The target was an outer membrane lipoprotein from Nitratireductor, possibly a single domain of the full protein.

Target sequence: MPDGGGQRAARQTGVEGQWMGTDGVAVSTLQGGRFSSRAVETGEVLTEGSYSHRGAQTIDLSFYSLKSQRQTSATCLLASSDRMNCTLANGTNFVLTRTSGVS

The starting design was an 82-residue minibinder: MSLKEEYEKIKKLLDKVYDITGELYVIGAFSAMSEEDLQELAKILGIEDLYDKMSRSELHKYIFKIIEEKEKAKEELKKELQ

The site comprised β-strands bearing Phe35, Phe63, Leu88 and Phe94, bordered by loops that included Thr22, Asp23 and Lys67. The binder met it mainly through a loop spanning its residues 23–32, and through helix 4. All structures and binding outcomes were computed from modelled interfaces rather than measured.

## Candidate 1

I27S replaced a loop isoleucine that packed against target Phe63 and Phe94. Should it be adopted, the model predicted, the target would be held more weakly. No reliable pose emerged, possibly because a small, polar serine could not cover these aromatic rings.

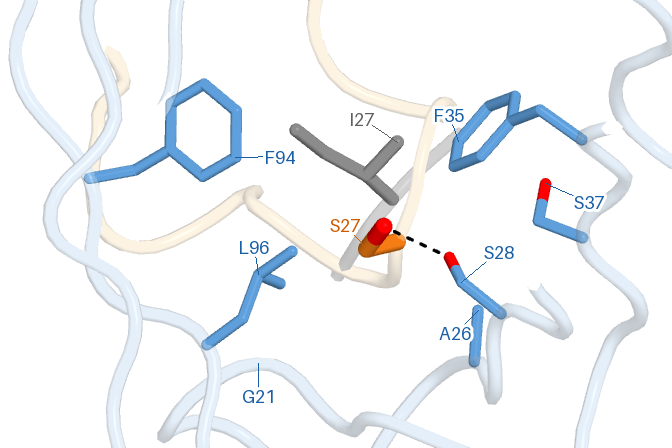
I27S near target Phe35, Ser37 and Phe94, with the old side chain gray, the new one orange and target residues blue. Each close-up shows one of several predicted models, with close polar atoms joined by dashes; the discussion ignores those that don't recur across predictions.

## Candidate 2

S31A altered a loop serine that hydrogen-bonded to target Thr22 and, through its backbone, to Asp23. With it, the binder's predicted affinity ranked alongside the starting design's, and it was not kept. Ala31 only grazed those residues, while binder Asp19 gained a salt bridge to target Arg70. The hydroxyl seemed dispensable, or its loss was offset.

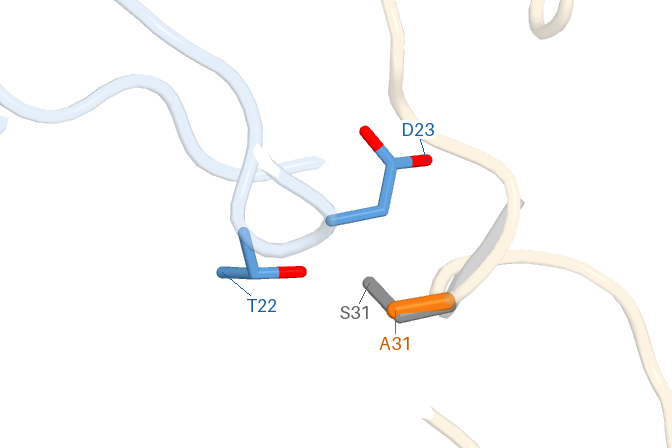
S31A beside target Thr22 and Asp23.

## Candidate 3

A29K changed a loop alanine resting on target Phe94. It appeared to impair predicted binding severely. The complex could not be modelled with confidence; a long, charged lysine probably fitted poorly where a methyl group had met the ring.

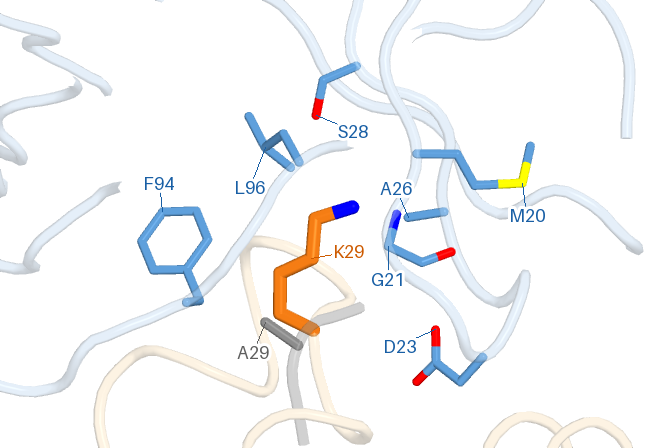
A29K near target Gly21, Asp23 and Phe94.

## Candidate 4

F64P replaced a helix 4 phenylalanine lying against target Val25, Ala39 and Leu46. The variant was expected to bind on par with the starting design and was not retained. Pro64 touched only target Val25, and binder His60 lost its contacts with target Asp23, but binder Glu68 no longer sat near the like-charged target Glu44. Although proline tends to disrupt helices, it was tolerated, suggesting that this packing was secondary.

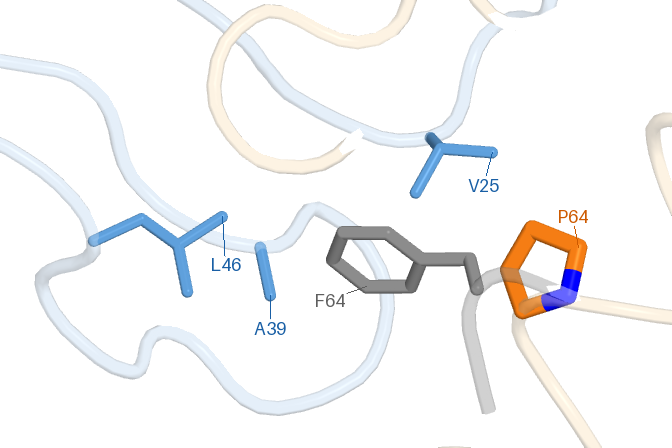
F64P facing target Val25, Ala39 and Leu46.

## Candidate 5

E23K and F64Y were combined. In the binder, Glu23 had packed on target Thr72, and Phe64 on target Val25, Ala39 and Leu46. Binding dropped sharply, per the model, and no dependable pose remained. A lysine near target Arg70 might have been repelled, but the tyrosine's part could not be separated.

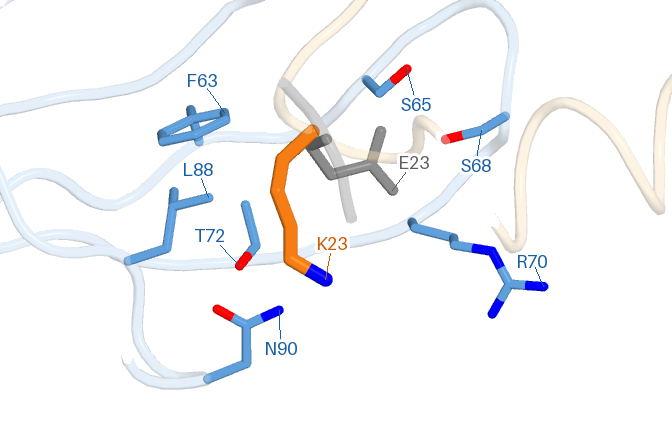
E23K near target Ser65, Arg70 and Thr72.

## Candidate 6

Y18L and I27A changed a helix 1 tyrosine that brushed target Ser68 and Arg70, and the isoleucine on target Phe63 and Phe94. Were both adopted, the predicted hold on the target would be weaker. The placement became uncertain. As with serine, shortening position 27 may have removed needed nonpolar packing, though Y18L could have contributed.

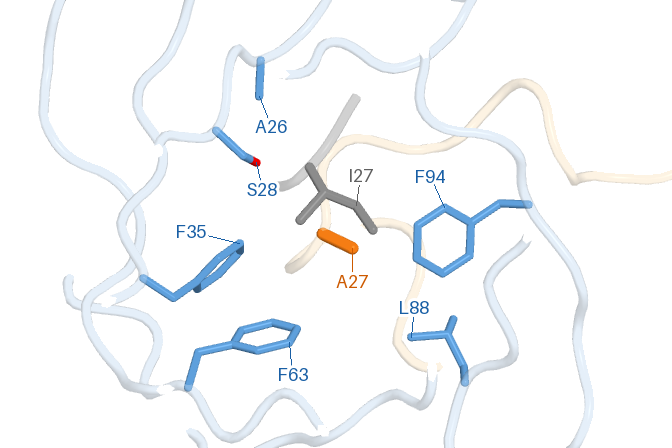
I27A near target Phe35, Phe63, Leu88 and Phe94.

## Candidate 7

E23L and I27Q replaced the loop residues touching target Thr72 and the Phe63–Phe94 pair, respectively. With these, the binder's predicted affinity ranked below the starting design's. Again no trustworthy pose was found. Glutamine offered length but brought a polar amide to an aromatic surface, a plausible cost that could not be distinguished from losing binder Glu23.

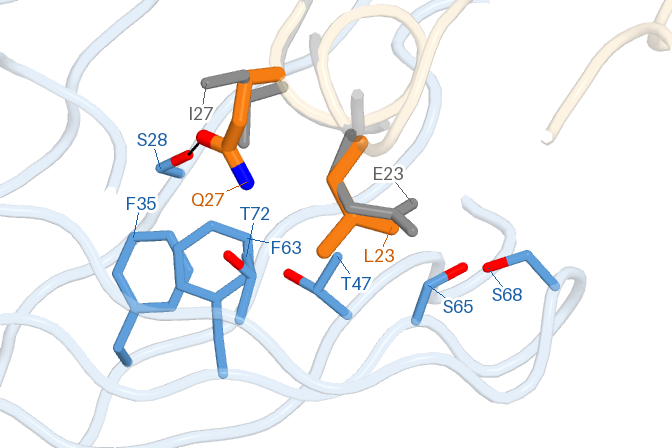
I27Q and E23L near target Phe35, Phe63, Ser65 and Thr72.

## Candidate 8

A32S modified a loop alanine in faint contact with target Thr92, Asn93 and Phe94. It appeared to improve predicted binding and gave the best design so far. Ser32 hydrogen-bonded to the backbone of target Asn93. Elsewhere, binder Gly28 gained a backbone bond to target Thr22, binder Phe30 packed on target Asp23, and binder Asp19 paired with target Arg70, while binder Ala29 left target Phe94. A small hydroxyl probably helped seat the loop against exposed polar groups.

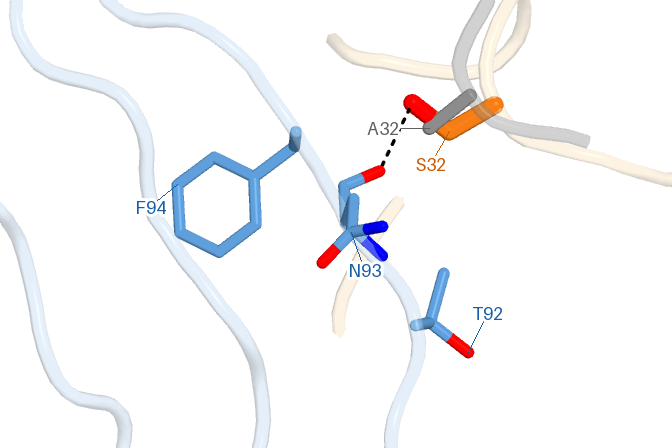
A32S beside target Thr92, Asn93 and Phe94.

## Candidate 9

Y18W and Y25L were added to the A32S design. Binder Tyr18 had packed on target Lys67 and Ser68 and made a backbone hydrogen bond to Arg70; binder Tyr25 also lay on target Lys67. The variant was expected to bind more weakly than the best design so far. Trp18 kept the packing without the hydrogen bond, Leu25 merely grazed target Val25, and binder His60 lost its bond to target Asp23. Any of these losses might have been responsible.

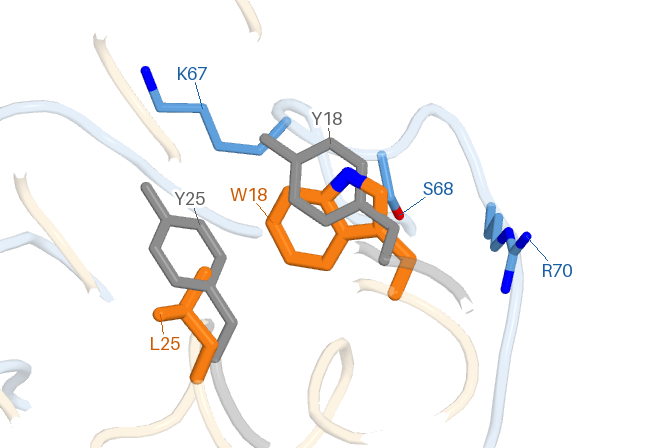
Y18W and Y25L near target Lys67, Ser68 and Arg70.

## Candidate 10

L24P and E71D replaced a loop leucine on target Leu88 and Thr92, and a helix 4 glutamate on target Lys67. Modelled binding dropped. Asp71 formed a salt bridge with that lysine, but Pro24 made no lasting contact. Binder Gly28 lost its backbone bonds to target Thr22 and Asp23, as did binder Ser32 its bond to target Asn93. Proline may have distorted the loop, though it was not tested alone.

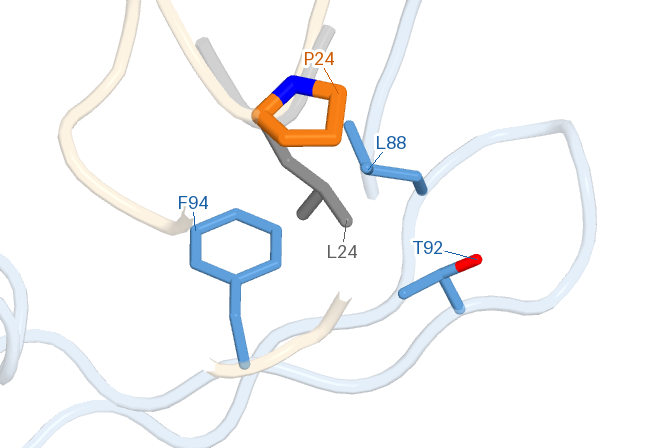
L24P near target Leu88, Thr92 and Phe94.

## Candidate 11

Y18L and F30L exchanged the tyrosine contacting target Lys67, Ser68 and Arg70, and a loop phenylalanine that packed on and backbone-bonded to target Asp23. Should both be adopted, the target would be held far more weakly, by prediction. Leu18 retained only target Ser68, and Leu30 only the backbone bond. The leucines presumably covered less surface than the rings, but their individual effects were unresolved.

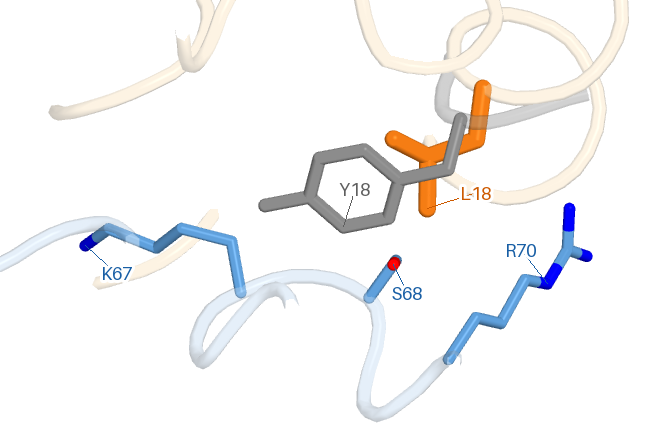
Y18L near target Lys67, Ser68 and Arg70.

## Candidate 12

E71N neutralized the helix 4 glutamate that packed on target Lys67. With it, the binder ranked above the best design so far in predicted binding and took its place, retaining A32S. Asn71 made only glancing contact with the lysine, so the contacts did not explain the gain.

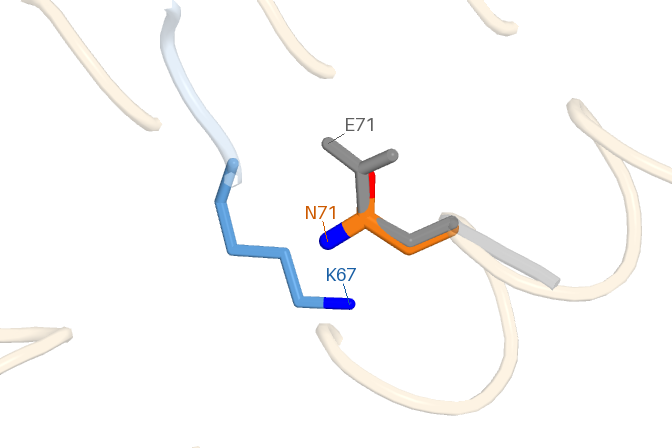
E71N beside target Lys67.

## Candidate 13

L24F altered the loop leucine lying on target Leu88 and Thr92. It appeared to impair predicted binding greatly. Phe24 kept both partners, and binder Glu23 gained a hydrogen bond to target Thr72. The contacts showed no obvious cause, although a rigid ring may have fitted less well than leucine.

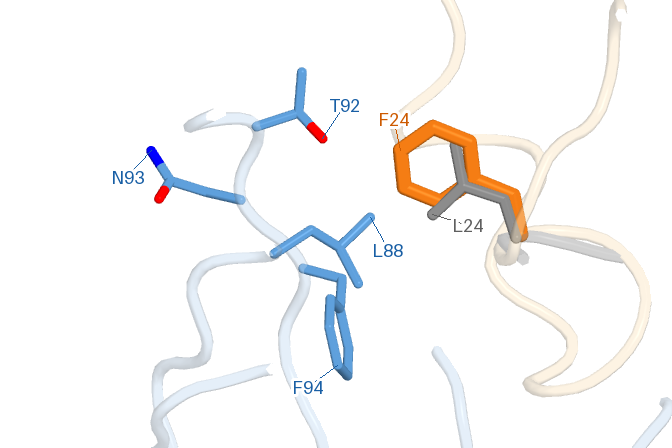
L24F near target Leu88, Thr92 and Phe94.

## Candidate 14

E23N and A29N replaced a glutamate then packing on target Phe63 and Thr72, and an alanine whose backbone bonded to target Asp23. The variant was expected to bind much more weakly than the best design so far. Yet Asn23 added target Leu88, while Asn29 hydrogen-bonded to target Thr22 and the Val95 backbone and packed on Phe94. These extra contacts did not account for the loss; burying polar amides may have cost more than it returned.

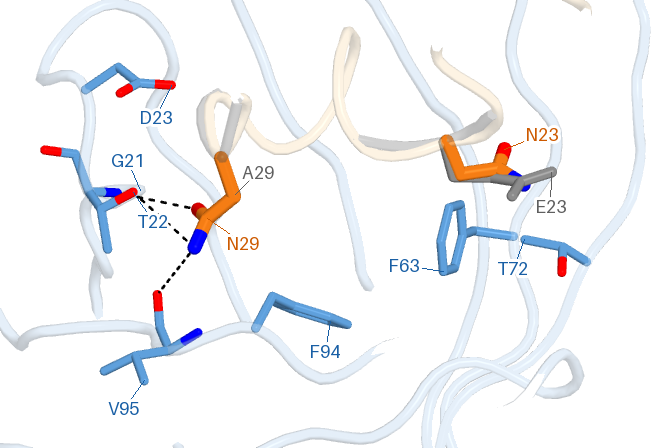
E23N and A29N near target Thr22, Phe63, Thr72, Phe94 and Val95.

## Candidate 15

I27L and H60G changed the isoleucine, by then on target Phe35 and Phe94, and a helix 4 histidine that packed on and hydrogen-bonded to target Asp23. Binding rose, per the model, and both joined A32S and E71N in the best design so far. Leu27 packed on target Leu88 and Phe94, while Gly60 scarcely reached target Asp23. Binder Asp15 and Tyr18 gained a salt bridge and packing, respectively, with target Arg70, and binder Glu23 bonded to target Ser65, although some packing was lost elsewhere. Leucine preserved the nonpolar bulk that position 27 seemed to need, but neither replacement could be credited alone.

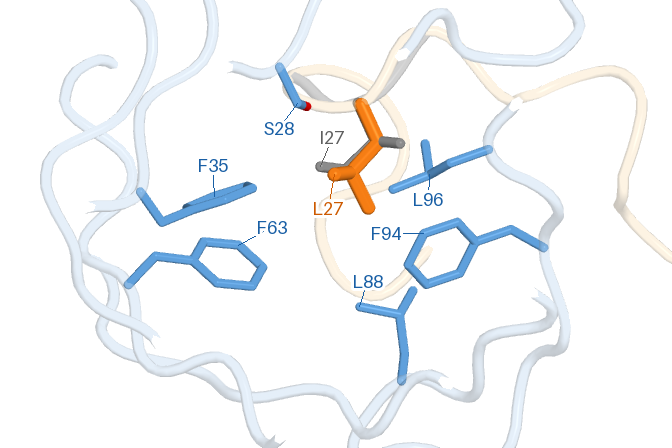
I27L near target Phe35, Phe63, Leu88 and Phe94.

## Candidate 16

G28S added a side chain to the loop glycine whose backbone bonded to those of target Thr22 and Asp23. Were it adopted, the predicted hold on the target would be far weaker. No convincing pose was obtained. This close backbone pairing probably depended on glycine's small size or conformational freedom.

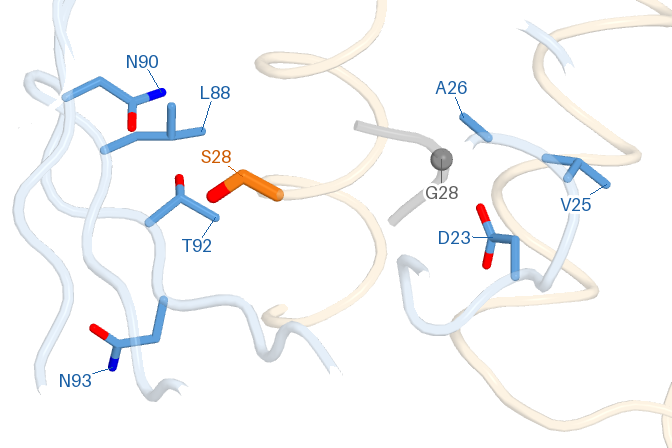
G28S, laid onto the earlier design's pose, near target Asp23, Val25 and Ala26.

## Candidate 17

Y25G and S32P replaced a tyrosine lightly touching target Leu46 and Lys67, and the serine, which by then bonded to target Thr22 and packed on Phe94. With these, the binder ranked far below the best design so far in predicted affinity. Gly25 just brushed target Ala26, and Pro32 kept the packing without the hydrogen bond. Binder Ala29 and Lys61 lost contacts with target Asp23, and binder Glu75 its salt bridge to target Lys67. Either replacement could have altered the loop's shape.

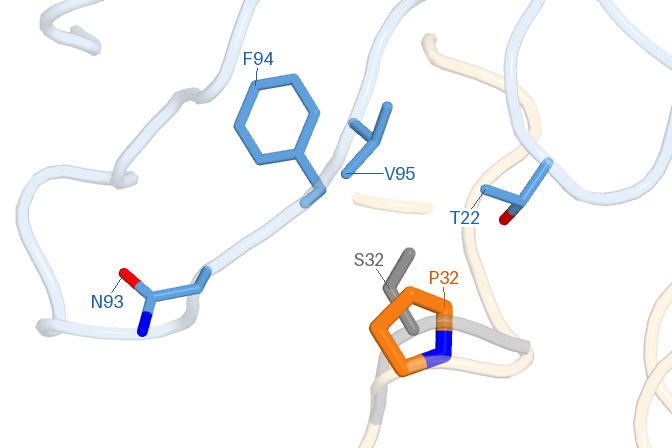
S32P near target Thr22, Asn93 and Phe94.

## Candidate 18

E68K and K74E reversed two charges on helix 4, where Glu68 lay near target Glu41 and Glu44, and Lys74 just reached target Lys67. Together they appeared to impair predicted binding markedly, leaving no credible pose. Both reversals looked electrostatically complementary, so local charge pairing did not explain the result.

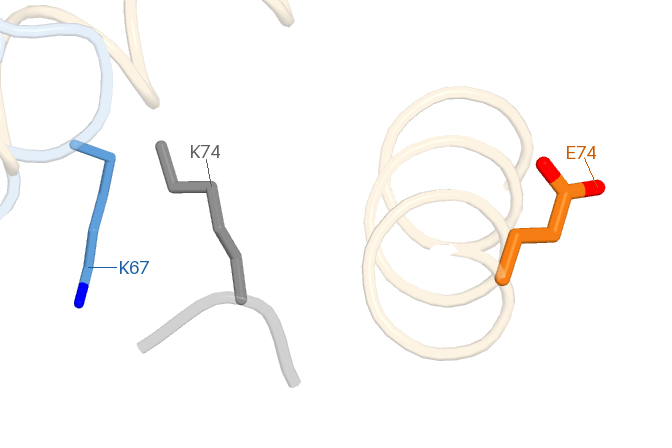
K74E, laid onto the earlier design's pose, beside target Lys67.

## Final design

Candidate 15, carrying I27L, A32S, H60G and E71N, was the best overall. Its interface was modelled with confidence, and its predicted binding far exceeded that of the starting design.

Final sequence: MSLKEEYEKIKKLLDKVYDITGELYVLGAFSSMSEEDLQELAKILGIEDLYDKMSRSELGKYIFKIIEEKNKAKEELKKELQ

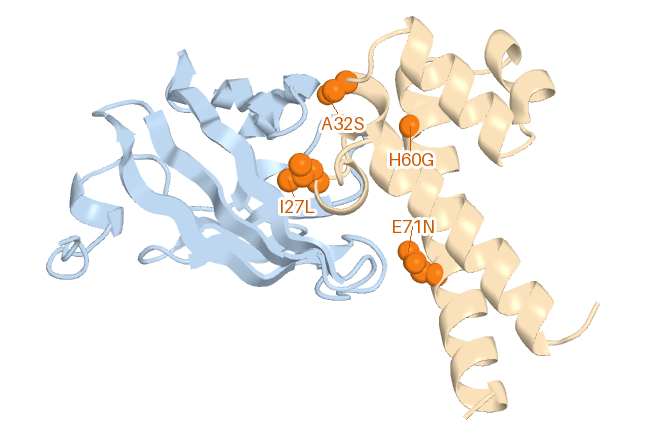
The final complex, with the target pale blue, the binder pale orange and side chains differing from the start as orange spheres.

The predictions favored an interface carried by binder loop 23–32. Its nonpolar core comprised Leu24 and a bulky aliphatic residue at 27 against target Leu88 and Phe94, with binder Val26 on target Leu46, Thr47 and Phe63. Beside the target's Thr22–Asp23 loop, they favored glycine at 28 for backbone pairing, alanine at 29 and serine at 32, whereas the hydroxyl at 31 was optional.

At the periphery, binder Asp15, Tyr18, Asp19 and Glu23 gathered around target Arg70. Every variant altering Tyr18, Glu23, Tyr25 or Phe30 fared worse, though always with a second replacement. Helix 4 tolerated the loss of Phe64 and His60, and neutral asparagine was preferred to glutamate at 71.

The predictions argued against small or polar residues at 27, phenylalanine at 24, serine at 28, lysine at 29 and the paired charge reversal at 68 and 74, and more tentatively against proline in the loop. Additional contacts alone were no assurance of stronger predicted binding.